The starting design is an antibody Fv set against a DUF7336 domain-containing protein from Kiloniella laminariae. Nothing here is measured: the structures and the effects on binding all come from computational prediction.

Target: MRKVYILEHVQEFDEYREIVKTLGVFENEEKARKAIAKLKSMPEFTGSEDGFSISCTIVDNTGWLEGYGEG

Starting design: VH: QVQLVETGGGLVQPGGSLRLSCEASEIEIRYLRMTWVRQAPGKGLEWVSLIYGPRRRYLSDSLKGRFTVSRDNSKNTMNLEMNSLRAGDTAVYYCARLQYHGGAWFDVWGQGTTVTVSS VL: AIQLTQSPSSLSASVGDRVTITCQATHDIRGYVNWYQQKPGKAPKLLIYDASYLETGVPSRFSGSGFGTTFTFTISSLQPEDIATYFCHQGLDLIAIFGPGTKVEIK

The predicted pose of the binder on its target:
Amino acid sequence: MRKVYILEHVQEFDEYREIVKTLGVFENEEKARKAIAKLKSMPEFTGSEDGFSISCTIVDNTGWLEGYGEG
Amino acid sequence: QVQLVETGGGLVQPGGSLRLSCEASEIEIRYLRMTWVRQAPGKGLEWVSLIYGPRRRYLSDSLKGRFTVSRDNSKNTMNLEMNSLRAGDTAVYYCARLQYHGGAWFDVWGQGTTVTVSS
Amino acid sequence: AIQLTQSPSSLSASVGDRVTITCQATHDIRGYVNWYQQKPGKAPKLLIYDASYLETGVPSRFSGSGFGTTFTFTISSLQPEDIATYFCHQGLDLIAIFGPGTKVEIK
């Protein structure tokens, strides 16, 4: 199975509201980090570097997380 | 490859305090979802906390009010502040990186740091 | 809250044997079970994620399957270096729940 890396930026307004931008999909973590280096100086992201997120997923896989694992 | 190293463990008396740190290599910890997991001697694994993003901080219900999780971007560390320690907090404490597309799983673990709470 | 059980709690087998460990969840967790190996004195190591995907660098003798509430982890041909405790983990949400572990020993 082929892994890919997703770069997102999350802007949080409060506990329940956020905006997520999907910024790209990369073949490895290093390329995603290089993209952040270019993006973090842009006006849209200045002062919000903590909103960048790099994560891994599998090509052709679907799924989602549940909140508060309710019984 | 990303590596995680925990420090700050030691021997402490009941009611005492201790601060653990997890340092990440090769990637900025601010871009990751990071977790503390503990393991009492001879026992299984117990989730402690999760930190990510600008303000997302989660602690196990039984540890709220005594433990706090934080991140220091200048040192590239995740920290666990432990207060009012009890014998039941004796464990090896691991930090781990969380992946979360599809389900959630921990793909990188530190070696752990040992906390002993002795009366 | 979701709870996990594992069976057996321990087992002893010979080199080359097929070993099977079962993880049971109290609620439907779809395919979101992960399996970790923990050798004595060491940190856990991810082997299997999302029920059946093999982590990079993990030998092909390890496999997993299942959906819903019952999950199986298999070592097709036990090796001496496989002496460890094996844990399942539900990955349905961000709050991790672990099984109690299964200790595997060589006869």

Binder residues carry HC (heavy chain) or LC (light chain), and residues without a prefix are the target's. Numbering is sequential along each chain.

HC Tyr31 rests against Ile36, Glu49 and Phe52, while HC arginines pair with Glu12, Glu18, Glu29, Glu49 and Asp50. CDR-H3 lies along the strand around Ser55. The LC covers Met1, Lys3, Ile58 and the loop around Trp64.

Q: Is the variant with HC P54S, HC G103R and LC R30S predicted to be a stronger binder than the start, or a weaker one?

A: Neither; it is about equivalent in the model, so the start stays. In CDR-H2, serine trades proline's packing on Glu12, Asp50 and Gly51 for hydrogen bonds to Glu12. HC Arg103 in CDR-H3 only grazes the target, and CDR-L1 loses its hold on Trp64 and Glu66. The pose shifts, and gains may offset losses.

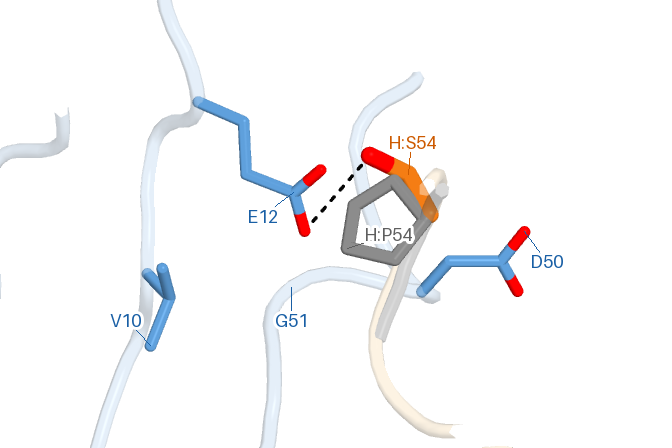
HC P54S near Glu12, Asp50 and Gly51, with the old side chain gray, the new one orange and target residues blue. Only one of the repeated predictions is pictured each time, with dashes for its possible hydrogen bonds; the text counts only contacts that most of the models share.

Q: Compared with the start, does HC G102V with HC G103R improve binding?

A: Yes, predicted binding improves, and both mutations are kept. These CDR-H3 glycines hardly reach the target, whereas HC Val102 sits against Gly63 and HC Arg103 hydrogen-bonds to Asn61 and the Thr62 backbone. Side chains that reach this loop plausibly outweigh the strand contacts HC Tyr100 gives up.

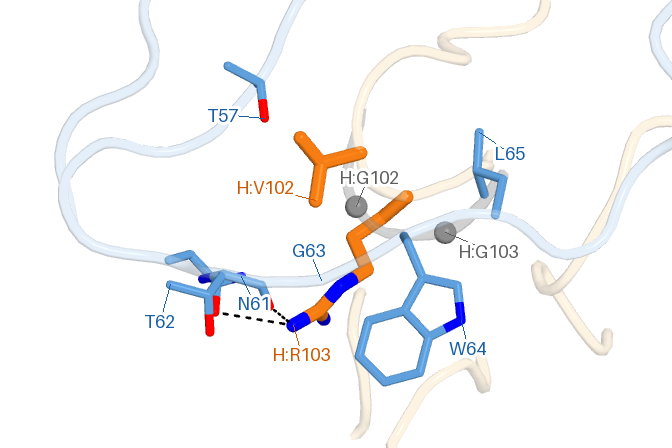
HC G102V and HC G103R beside Thr57 and the loop from Asn61 to Leu65.

Q: Would HC P54K, HC Q99L and LC Y53R make binding weaker than in the best design so far, or stronger?

A: Weaker, the model predicts, so they are dropped. HC Lys54 exchanges proline's packing for a backbone hydrogen bond to Glu12. In CDR-H3, HC Leu99 still touches Cys56 but lacks the amide that bonds to its backbone. LC Arg53 in CDR-L2 meets Met1 and Ile58, as tyrosine does. The missing amide may matter, but it is not tested alone.

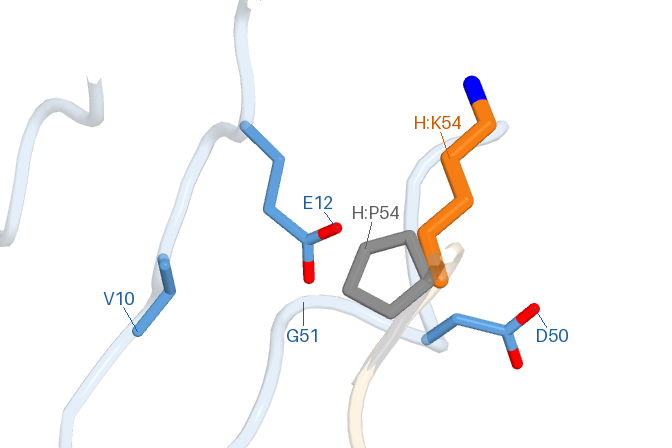
HC P54K near Val10, Glu12, Asp50 and Gly51.

Q: After HC I27D, HC Y31F and HC Y58D, does binding go down?

A: Yes, predicted binding falls sharply, and none is kept. In CDR-H1, HC Asp27 gains a salt bridge to Arg33 but sits near the like-charged Glu29. HC Phe31 retains Ile36 and Phe52 but, lacking a hydroxyl, loses Glu49. HC Asp58 in CDR-H2 gives up tyrosine's contact with Glu70. Repulsion and lost contacts could both contribute.

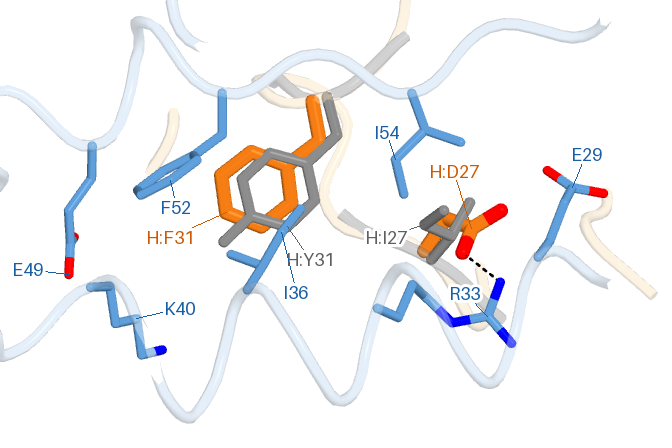
HC Y31F and HC I27D among Glu29, Arg33, Ile36, Glu49 and Phe52.

Q: Consider LC R30P, LC Y49N and LC E55A. Worth making?

A: Probably not; binding is predicted to fall, and they are discarded. Proline still touches Trp64 but loses arginine's hydrogen bond there and its salt bridge to Glu66. Asparagine in the framework scarcely reaches Lys3 and Ile58, which tyrosine covers, and alanine in CDR-L2 removes the salt bridge to Lys3. Losing complementary charges is a likely cost.

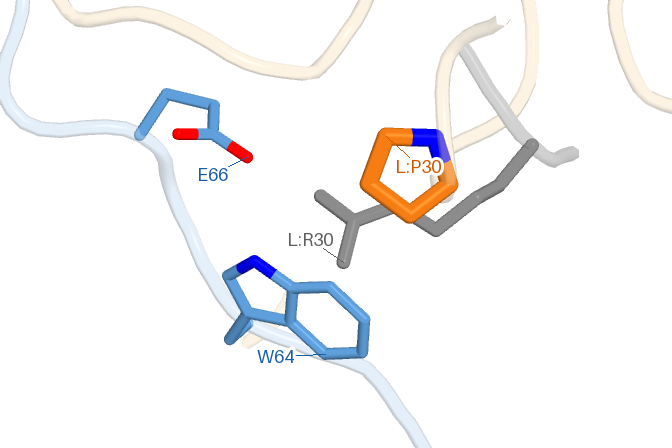
LC R30P by Trp64 and Glu66, with the old binder laid onto the new pose.

Q: Which better describes the HC L32Q variant: a stronger binder than the best design so far, or a weaker one?

A: Neither; predicted binding is about equal, and it is not adopted. Leucine and glutamine at this CDR-H1 position both merely brush Glu29, so there seems little to gain or lose.

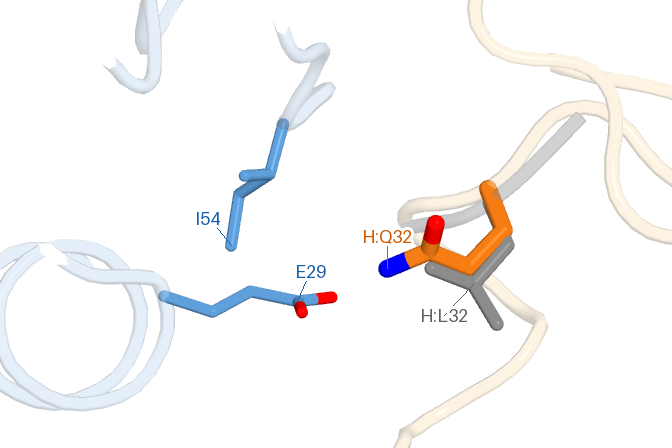
HC L32Q near Glu29 and Ile54.

Q: Does combining HC L32Q, HC P54A and LC L94F improve on the best design so far?

A: Yes, modelled binding improves, and all three carry forward. HC Gln32 now hydrogen-bonds to Glu29, and HC Ala54 replaces proline's packing with a backbone hydrogen bond to Glu12. In CDR-L3, LC Phe94 settles on Gly67, which leucine only skims. Replacing proline frees a backbone NH, but serine and lysine make that bond in variants that do not improve, so credit stays with the combination.

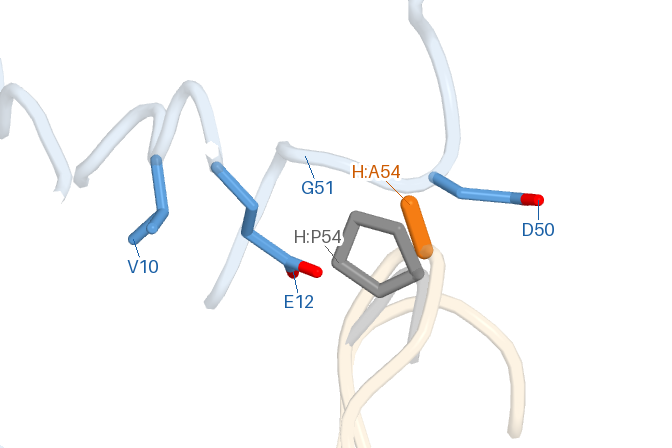
HC P54A near Val10, Glu12, Asp50 and Gly51.

Q: Would the variant with HC R30Y and LC R30K bind more weakly or more strongly?

A: More weakly, by prediction, so both arginines stay. In CDR-H1, tyrosine touches Glu49 but cannot form the salt bridges to Glu49 and Asp50. LC Lys30 keeps its charge yet hardly engages Trp64 or Glu66, suggesting that arginine's reach and broad hydrogen-bonding group matter there.

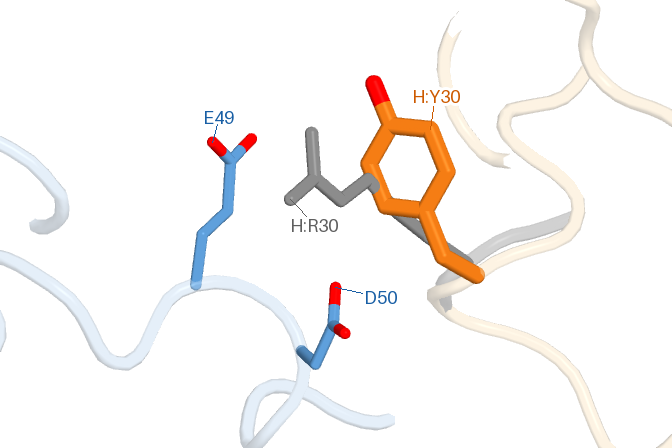
HC R30Y facing Glu49 and Asp50.

Q: After HC Y31M and HC Y100R, does binding go down?

A: Yes, the computed drop is large, and both are rejected. Methionine keeps Ile36, Phe52 and the backbone pairing with Ile54 but loses Glu49, just as phenylalanine does. HC Arg100 stays on Leu65 but loses a hydrogen bond to the Gly67 backbone. The repeated loss of Glu49 points to the HC Tyr31 hydroxyl, without isolating it.

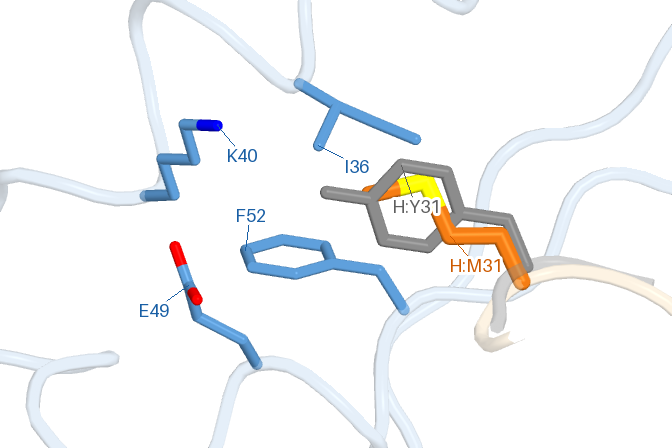
HC Y31M among Ile36, Lys40, Glu49 and Phe52.

Q: Consider LC L54F. Worth making?

A: Not for binding; essentially no change is expected, and leucine stays. Neither residue makes a lasting target contact from this CDR-L2 position.

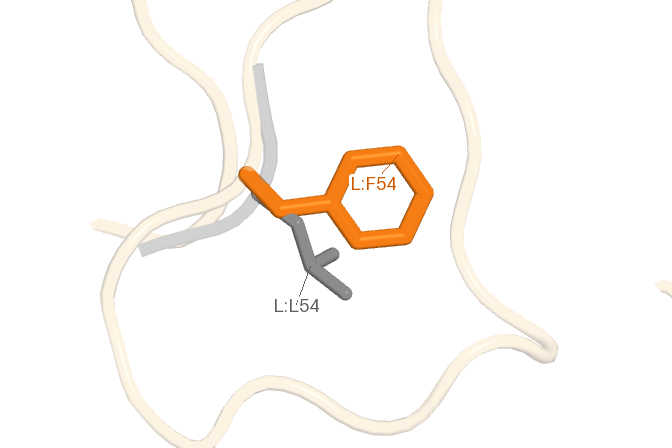
LC L54F, with no target residue close enough to draw.

Q: Is the variant with HC Q32Y and LC F94V a stronger binder than the best design so far, or a weaker one?

A: Neither; it is predicted to bind about equally and is set aside. Tyrosine keeps the hydrogen bond to Glu29 and adds packing on Glu29 and Ile54, while the smaller valine loses Gly67. The effects may cancel.

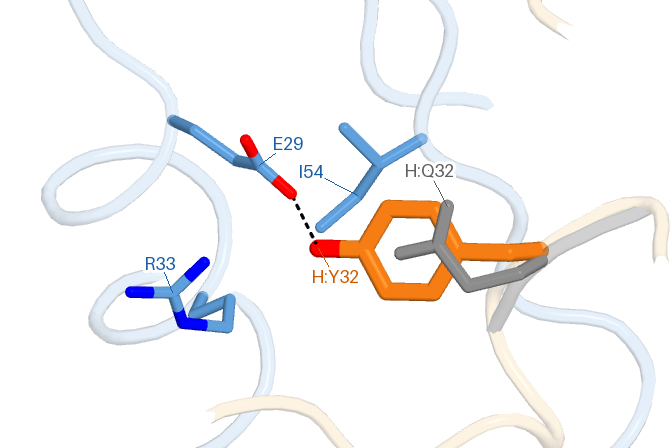
HC Q32Y near Glu29, Arg33 and Ile54.

Q: Compared with the best design so far, does HC R30Y with LC F94M improve binding?

A: No, predicted binding declines, and neither is retained. Methionine contacts Tyr68 in place of Gly67, while HC Tyr30 again forfeits the salt bridges to Glu49 and Asp50. Both variants with this tyrosine decline, which suggests that the acidic pair prefers a positive partner.

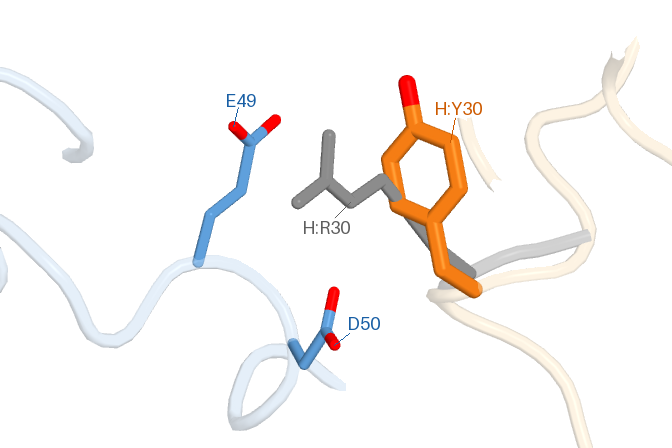
HC R30Y beside Glu49 and Asp50.

Q: Would the LC Y49V variant bind more weakly or more strongly?

A: More strongly, the model predicts, and it becomes the best design so far. This framework residue keeps Ile58 and trades Lys3 for Met1, while HC Trp105 moves from Ile58 to Cys56 and Thr57. A compact hydrophobic side chain may let the surfaces settle together while supplying packing that polar asparagine does not.

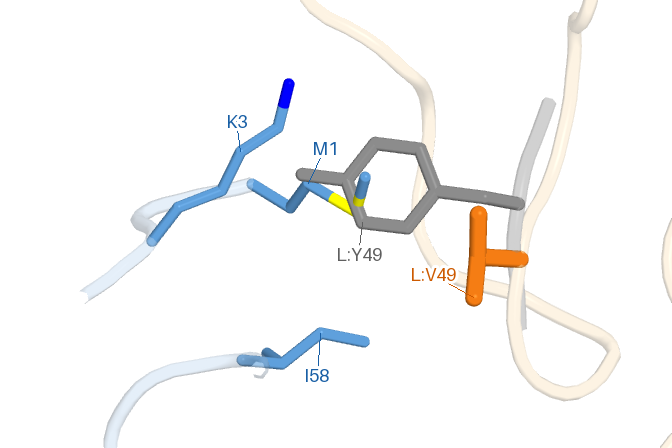
LC Y49V among Met1, Lys3 and Ile58.

Q: After LC V49W and LC L92R, does binding go down?

A: Yes, it goes down in the model, so both are dropped. In CDR-L3, LC Arg92 keeps leucine's contacts with Glu66 and adds a salt bridge. Tryptophan keeps Ile58 but returns from Met1 to Lys3, and LC Leu54 loses its backbone pairing with Met1. The bulky ring may cost more than the salt bridge supplies.

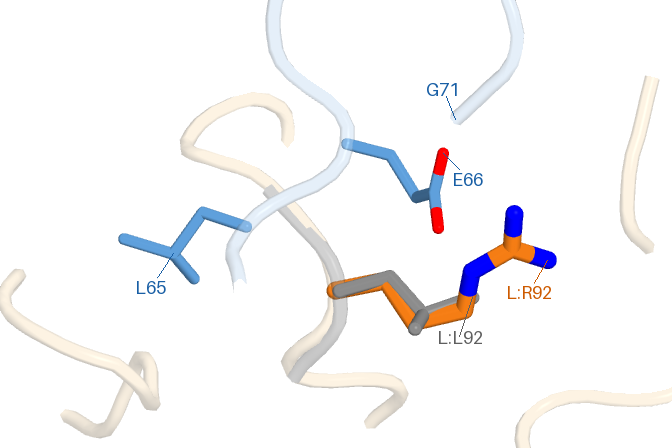
LC L92R near Leu65, Glu66 and Gly71.

Q: Consider HC Y100I. Worth making?

A: Not for binding, which is predicted to stay about level, so tyrosine remains. Isoleucine keeps Leu65 but loses Tyr68 and a backbone hydrogen bond to Ser55. HC His101 picks up a bond to Ser55, perhaps compensating.

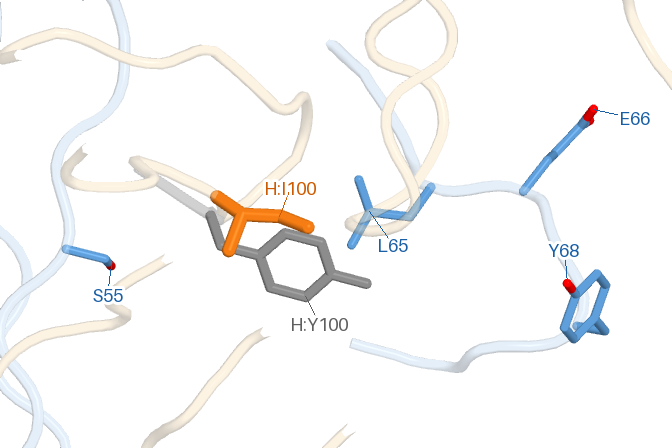
HC Y100I near Ser55, Leu65, Glu66 and Tyr68.

The best design overall carries HC L32Q, HC P54A, HC G102V, HC G103R, LC Y49V and LC L94F. It is predicted to bind far better than the start, with a confidently modelled interface.

Final design: VH: QVQLVETGGGLVQPGGSLRLSCEASEIEIRYQRMTWVRQAPGKGLEWVSLIYGARRRYLSDSLKGRFTVSRDNSKNTMNLEMNSLRAGDTAVYYCARLQYHVRAWFDVWGQGTTVTVSS VL: AIQLTQSPSSLSASVGDRVTITCQATHDIRGYVNWYQQKPGKAPKLLIVDASYLETGVPSRFSGSGFGTTFTFTISSLQPEDIATYFCHQGLDFIAIFGPGTKVEIK

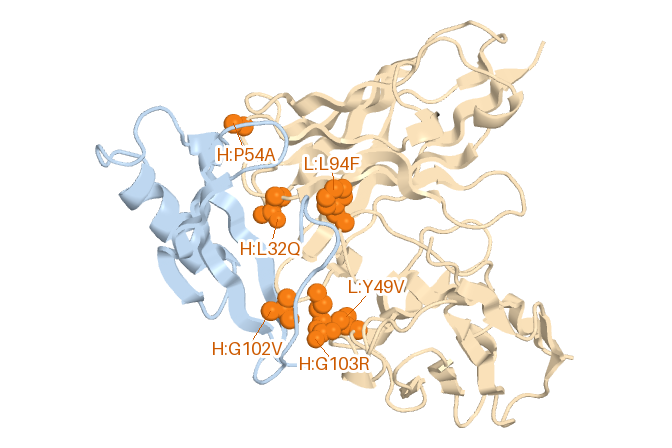
The final complex, with the target pale blue, the binder pale orange and side chains that differ from the start as orange spheres.

The predictions favor a binder that meets this target's acidic patches with arginines: HC Arg30 at Glu49 and Asp50, HC Arg56 at Glu18, HC Arg71 at Asp50, HC Arg97 at Glu29 and LC Arg30 at Glu66. They favor HC Tyr31, whose ring lies on Ile36 and Phe52 while its hydroxyl reaches Glu49. CDR-H3 fares better with HC Val102 and HC Arg103 together against the loop that begins at Asn61, and a compact hydrophobic residue at LC 49 gives the one gain traced to a single mutation. HC 32 and HC 100 tolerate some variety.

Though the evidence comes from combined mutations, the predictions argue against replacing HC Tyr31 or either arginine at position 30, placing an acid beside Glu29, or crowding Met1 and Ile58 with a large ring at LC 49.